# Sequence changes in a minibinder against a DUF2795 domain-containing protein

The target is a DUF2795 domain-containing protein from Bacteria candidate phyla.

Target sequence: MQNKEGTLDHLKEHQSFPATKAELVAECDNLSDFSEEDKKEFAESLPDKTYNSADEVAEALGLQS

Starting binder sequence: MSEERRREIERFREAMRETAREVKREGISSLEENGLYFRPEGERYIGEVYFRGEVRVAVELSEREVSAYAILFLIRVAKAQ

Predicted complex (target, then binder):
Amino acid sequence: MQNKEGTLDHLKEHQSFPATKAELVAECDNLSDFSEEDKKEFAESLPDKTYNSADEVAEALGLQS
Amino acid sequence: MSEERRREIERFREAMRETAREVKREGISSLEENGLYFRPEGERYIGEVYFRGEVRVAVELSEREVSAYAILFLIRVAKAQ
Repeated sequence: MQNKEGTLDHLKEHQSFPATKAELVAECDNLSDFSEEDKKEFAESLPDKTYNSADEVAEALGLQS
Repeated sequence: MSEERRREIERFREAMRETAREVKREGISSLEENGLYFRPEGERYIGEVYFRGEVRVAVELSEREVSAYAILFLIRVAKAQ
């Protein structure tokens, strides 16, 4: 049996919060595998606020109700 | 980045896009069983795109890459048509 984490669970366990949009965008700027198109979509699609949890990220994107 | 790694990441990105559309169609609860998953392997992670019990693509990721891809996947689900 492999332990694995879905997208939301991973963010809950491993991403530091609180985090601003600028901080999250800056983290991806240093990734060589992230294309410029991906970085642009990341920056354009993530609402400009301070996030206090992974659930807030999903909520801001309209994925939880 | 090597040519082989570049092709691997492109397949991974395409699978994420396709699966995000499918997750969007099935609704948010589908994320409990489908989508992008991560499992630790040694000092790295394996990112896997799952849909209905099938791994479509698996790629080795560094710890720094995992959170970025997790957020990108959520964005792709939110924007999928």

All structures and effects of sequence changes here are computed predictions, not measurements.

1. The first candidate makes Tyr69→Phe, Leu74→Ile and Lys79→Ser in the binder's second helix. On the target, Tyr69 touches Phe34, Leu74 touches Thr7, Leu8 and Leu63, and Lys79 salt-bridges Glu41 and hydrogen-bonds Ser45. Together, the changes are predicted to be detrimental to binding. Phe69 leaves Phe34, Ile74 trades Leu63 for target Leu11 and Leu61, and Ser79 makes only a hydrogen bond to Glu41. Any of these could be responsible.

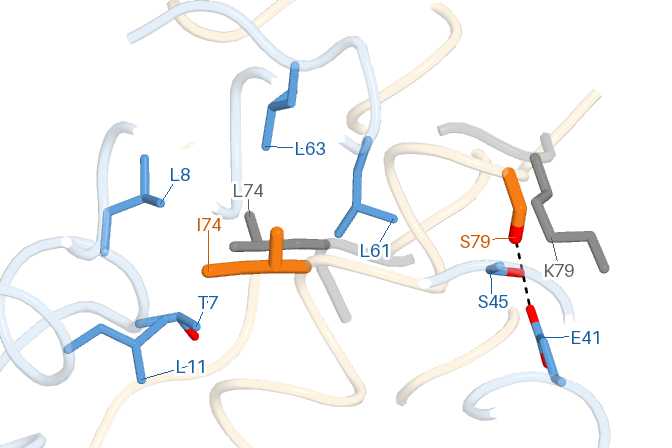
Leu74→Ile and Lys79→Ser near target Thr7, Glu41 and Leu63, with old side chains gray, new ones orange and target residues blue. Each close-up shows one of several predicted models, with close polar atoms joined by dashes; the text goes by what most predictions agree on, which may be fewer bonds.

2. Next come Arg5→Tyr in the first helix, Phe38→Tyr in the first strand and Arg76→Tyr in the second helix. Arg5 pairs with target Asp33, Phe38 meets target Glu5 and His10, and Arg76 pairs with target Asp38 and Glu41. The variant shows essentially unchanged predicted binding and is not kept. Those salt bridges and the backbone bond to Glu5 disappear, but Tyr76 and binder Arg17 engage Asp38, which may compensate.

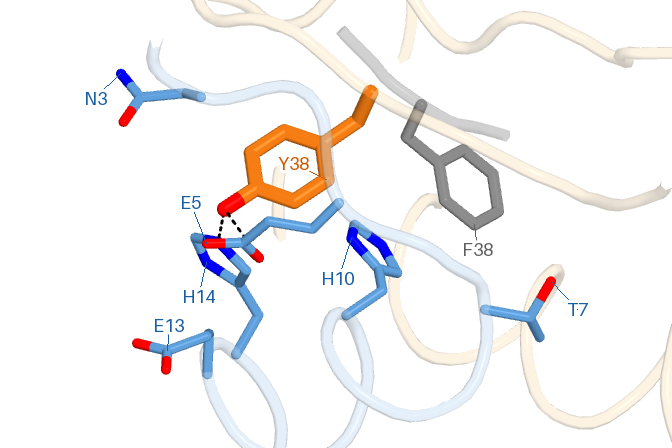
Phe38→Tyr beside target Glu5, Thr7 and His10.

3. Tyr69→Met alone replaces the second-helix ring resting against target Phe34. With it introduced, modelled affinity holds about steady, so the starting design stays. Methionine reaches Phe34 too, suggesting that this contact does not require an aromatic side chain.

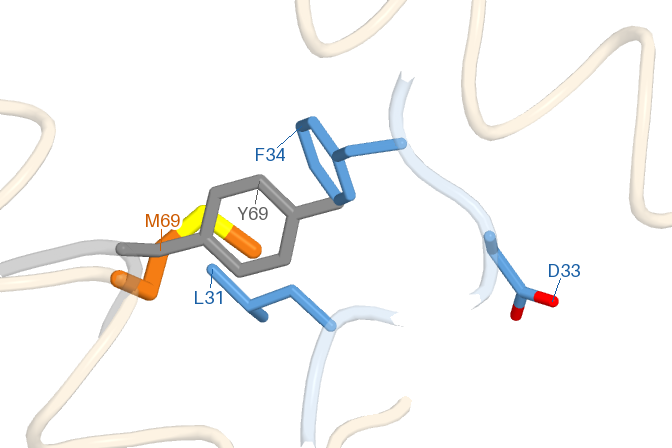
Tyr69→Met near target Leu31, Asp33 and Phe34.

4. This candidate combines Ile9→Val, Leu36→Phe and Leu74→His. Ile9 in the first helix touches target Asp33, Leu36 in the first strand bonds through its backbone to target Thr7, and Leu74 lies against target Thr7, Leu8 and Leu63. When you put these in, predicted affinity falls. No reliable bound arrangement emerges, so there are no new contacts to read. A polar histidine among leucines is one plausible cause.

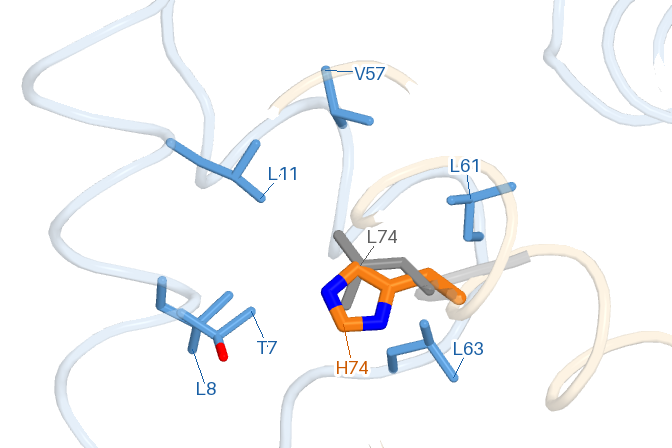
Leu74→His with target Thr7, Leu8, Leu11 and Leu63.

5. Lys79→Asn alters the end of the second helix, where lysine salt-bridges target Glu41 and hydrogen-bonds target Ser45. Applied to this binder, it is predicted to be roughly neutral and is not carried forward. Asparagine hydrogen-bonds the same partners, so a positive charge seems dispensable here.

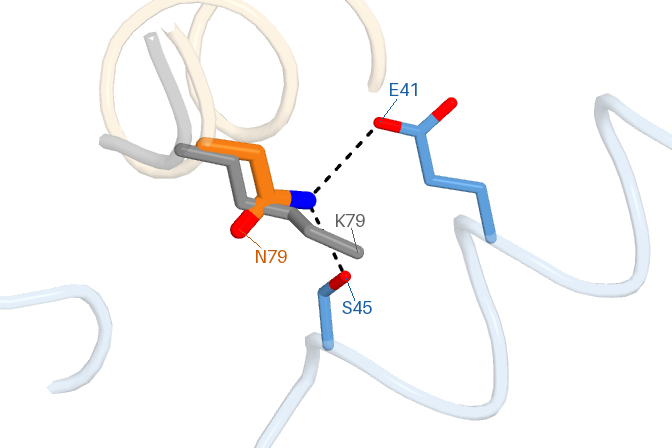
Lys79→Asn beside target Glu41 and Ser45.

6. Here Arg39→Tyr in the first strand joins Arg64→Gln and Leu74→Ile in the second helix. Arg39 touches target Lys4, Arg64 grazes target Asn30 and Leu31, and Leu74 meets target Thr7, Leu8 and Leu63. The variant shows poorer predicted binding. Tyr39 retains Lys4, Gln64 still brushes Leu31, and Ile74 adds target Leu61, so these contacts explain little. Ile74 also appears in candidate 1, and its β-branched shape suits helices less well, but neither candidate isolates it.

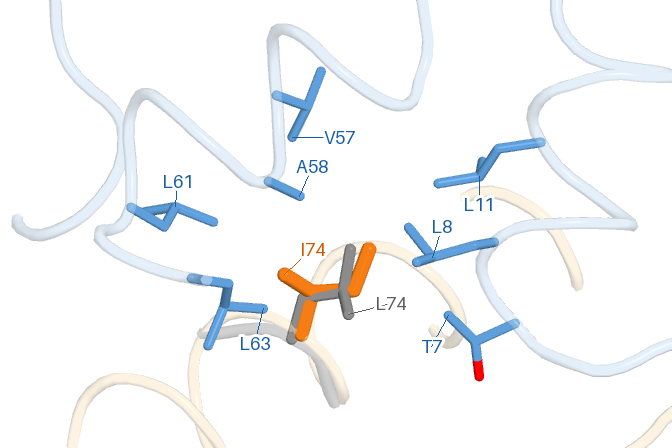
Leu74→Ile among target Thr7, Leu8, Leu61 and Leu63.

7. Val66→Ala trims a second-helix residue that sits against target His10. With it introduced, computed affinity rises, making this the best design so far. Alanine still touches His10, while Tyr45 in the binder's second strand now packs against and hydrogen-bonds target His14. The smaller side chain may let the surfaces settle together, and alanine also favors helices.

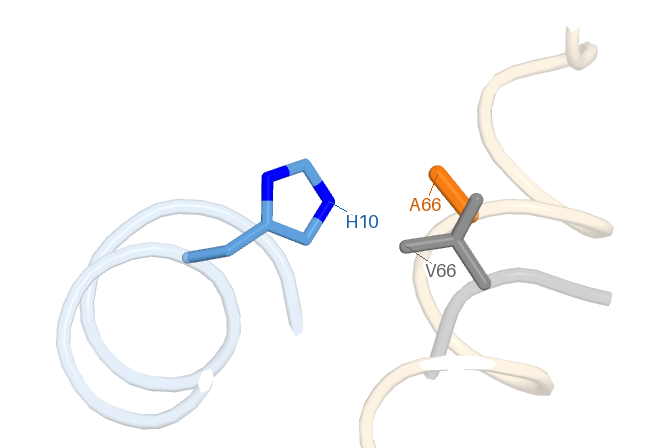
Val66→Ala next to target His10.

8. Ala78→Tyr enlarges a residue near the end of the second helix that contacts target Leu61 and Leu63. When you put it into the best design so far, predicted affinity falls. Tyrosine retains only Leu61, and binder Lys79 loses its hydrogen bond to target Ser45. The ring is probably too bulky to sit as the methyl group does.

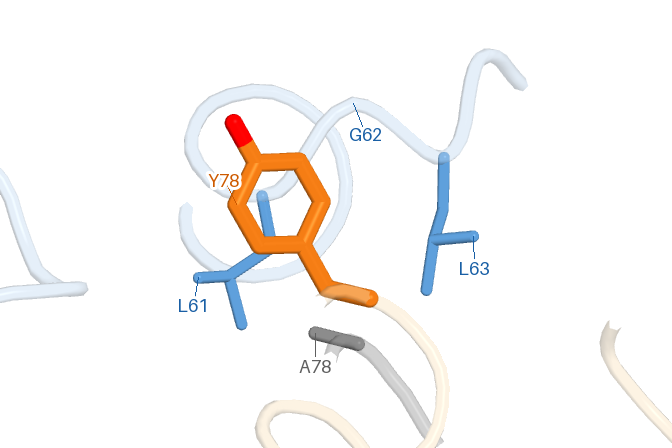
Ala78→Tyr near target Leu61, Gly62 and Leu63.

9. This candidate makes Glu43→Asp in a loop, plus Ser67→Asn and Ala68→Leu in the second helix. Glu43 has no stable target partner, Ser67 skims target His10, Leu11, His14 and Gln15, and Ala68 just reaches target Cys28 and Leu31. The set is predicted to be beneficial, and all three changes are carried forward. Asn67 hydrogen-bonds His10 and the His14 backbone and rests against Gln15. Leu68 nestles among target Glu27, Cys28, Leu31, Phe34 and Phe42. Added hydrogen bonding and hydrophobic burial probably both help, though their shares are unknown.

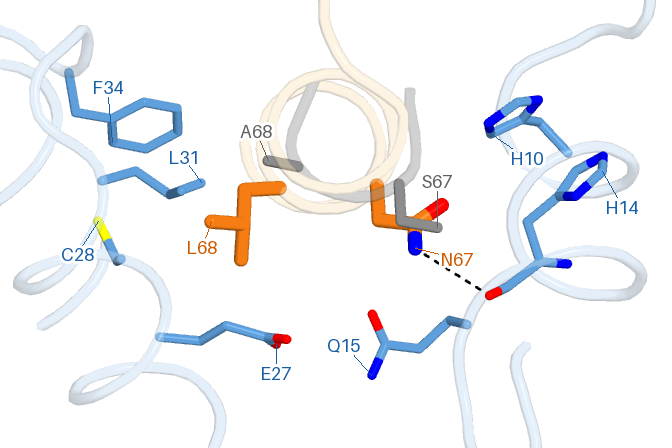
Ala68→Leu and Ser67→Asn with target His10, His14, Cys28, Leu31 and Phe34.

10. Glu65→Gln neutralizes a second-helix residue that touches target Leu31 and lies near the like charge of target Asp33. The variant shows about the same predicted binding, so Glu65 stays. Glutamine keeps Leu31 and hydrogen-bonds Asp33, but hydrogen bonds to target Lys4 and Ser45 vanish elsewhere. Either the repulsion costs little or these effects may cancel.

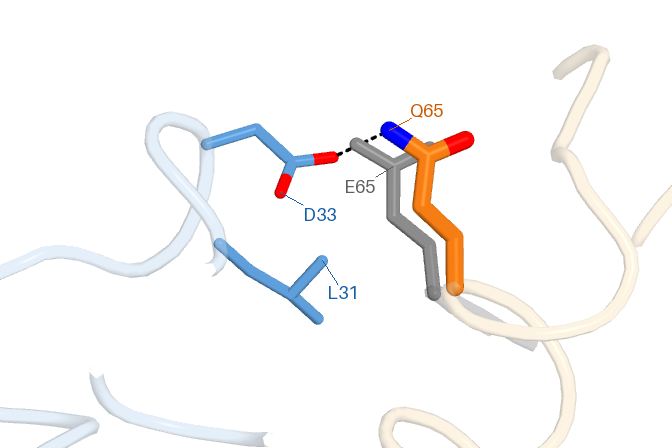
Glu65→Gln beside target Leu31 and Asp33.

11. Next are Glu32→Arg, Ala66→Arg and Leu68→Ala. Glu32, in a loop, salt-bridges target Lys4, Ala66 touches target His10, and Leu68 fills the pocket around target Cys28 and Phe34. With these introduced, modelled affinity falls sharply. Arg32 loses the salt bridge, Arg66 still touches His10, and Ala68 keeps only Phe34. Emptying the pocket is a likely cost, possibly compounded by the charge reversal near Lys4 and the bulk at binder position 66.

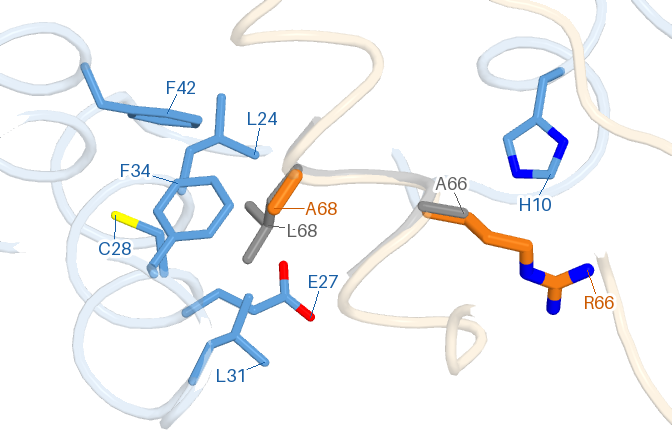
Leu68→Ala and Ala66→Arg with target His10, Cys28, Leu31, Phe34 and Phe42.

12. Leu72→Lys puts a charge midway along the second helix, where leucine contacts target Phe34 and Asp38. When you make this change, predicted affinity rises, and the candidate becomes the best design so far. Lysine salt-bridges target Asp38 and Glu41 and lies against target Phe42, although binder Arg76 gives up Asp38. It likely suits this spot because its hydrocarbon stem can pack while its charged tip meets the acids.

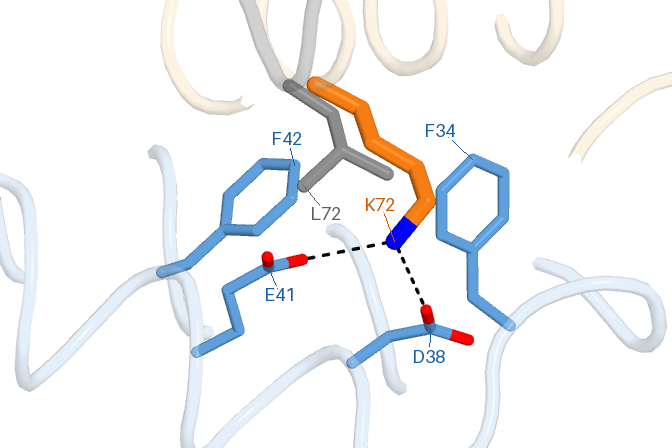
Leu72→Lys among target Phe34, Asp38, Glu41 and Phe42.

13. Lys72→Asn replaces that lysine, which engages target Asp38, Glu41 and Phe42, with a short neutral amide. The change is predicted to be detrimental. Asn72 only touches target Phe34, and binder Arg76 switches from Glu41 to Asp38. Taken with the leucine comparison, this suggests that the position needs positive charge and reach, and that polarity alone is insufficient.

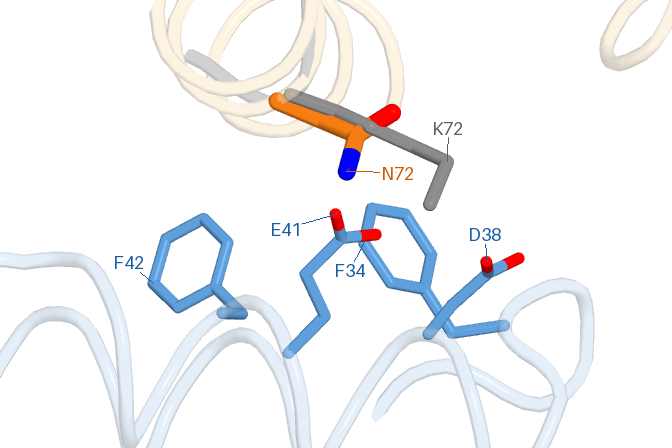
Lys72→Asn among target Phe34, Asp38, Glu41 and Phe42.

14. Val57→Ala in the third strand accompanies Asn67→Thr and Leu68→Ala. Val57 makes no lasting target contact, Asn67 bonds to target His10 and His14, and Leu68 occupies its largely hydrophobic pocket. The variant shows poorer predicted binding. Thr67 touches target Gln15 and Glu27 without those hydrogen bonds, and Ala68 reaches only target Cys28 and Leu31. Both losses plausibly matter, and the reduced packing echoes candidate 11.

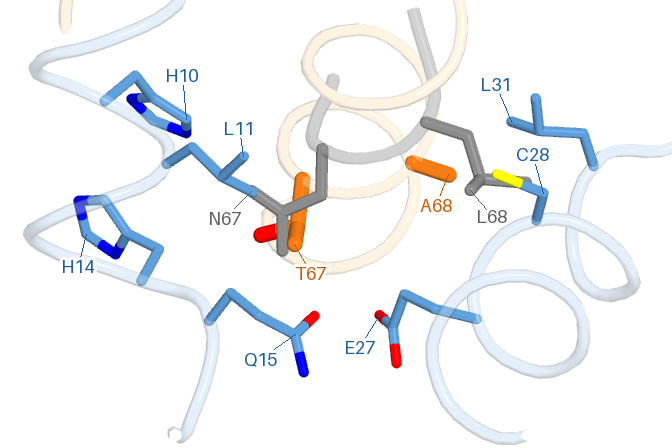
Leu68→Ala and Asn67→Thr near target His10, His14, Gln15, Cys28 and Leu31.

15. This candidate swaps three binder aromatics: Tyr45→His, Tyr69→Leu and Phe73→His. Tyr45 touches target His10 and hydrogen-bonds target His14, while in the second helix Tyr69 meets target Phe34 and Phe73 meets target Thr7. With these introduced, computed affinity drops steeply. Each replacement keeps its neighbors, but His45 lacks the hydrogen bond, and binder Leu36 loses its backbone pairing with Thr7. Binder Arg5 also loses its salt bridge to target Asp33. The smaller side chains may support the interface less well, though no single change can be blamed.

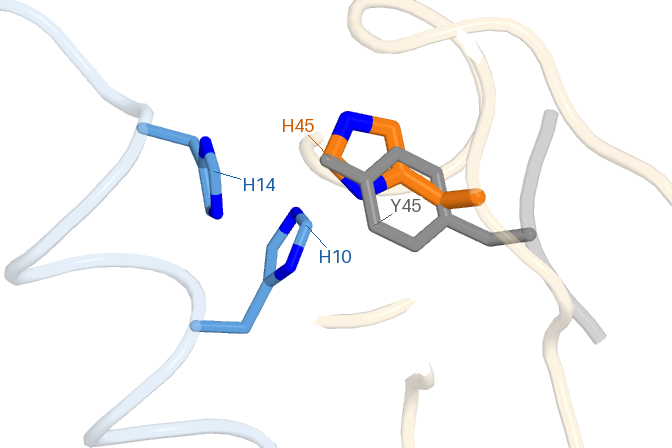
Tyr45→His beside target His10 and His14.

16. Asn67→Asp turns an amide into an acid where the binder hydrogen-bonds target His10 and the backbone of target His14. When you put it in, predicted affinity falls by a large margin. Asp67 keeps the His10 bond but loses His14 and its packing against target Gln15. A likely reason is that aspartate's side chain cannot donate a hydrogen bond to a backbone carbonyl, and its charge is costly to bury.

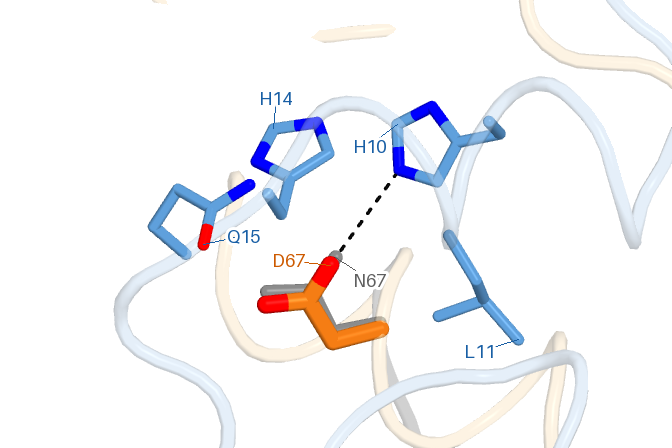
Asn67→Asp near target His10, Leu11, His14 and Gln15.

The best design overall is candidate 12, which carries Glu43→Asp, Val66→Ala, Ser67→Asn, Ala68→Leu and Leu72→Lys. It is predicted to bind far better than the starting design, and its interface is modelled with confidence.

Final binder sequence: MSEERRREIERFREAMRETAREVKREGISSLEENGLYFRPEGDRYIGEVYFRGEVRVAVELSEREANLYAIKFLIRVAKAQ

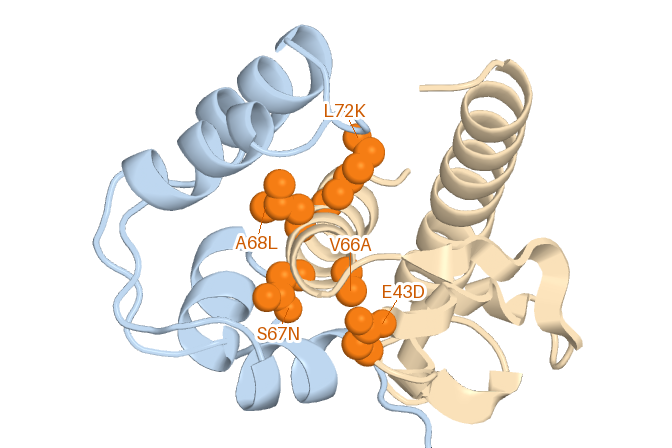
The final complex, with the target pale blue, the binder pale orange and side chains that differ from the start as orange spheres.

The predictions favor a binder whose second helix carries most of the interface, supported by first-strand backbone bonds to target Glu5 and Thr7. Along that helix, they favor a small residue at 66 against target His10, a neutral amide at 67 for target His10 and His14, and a leucine-sized hydrophobe at 68 beside target Cys28, Leu31 and Phe34. Position 72 does best with a long, positive side chain that reaches target Asp38 and Glu41. Binder Ile71 and Ile75 add hydrophobic packing but are never varied, while positions 65, 69 and 79 tolerate glutamine, methionine and asparagine, respectively.

The predictions most clearly disfavor aspartate at binder position 67, asparagine at 72 and a bulky ring at 78. They also lean against shrinking binder Leu68 or replacing Tyr45, Phe73 or Leu74, although that evidence comes only from combined changes.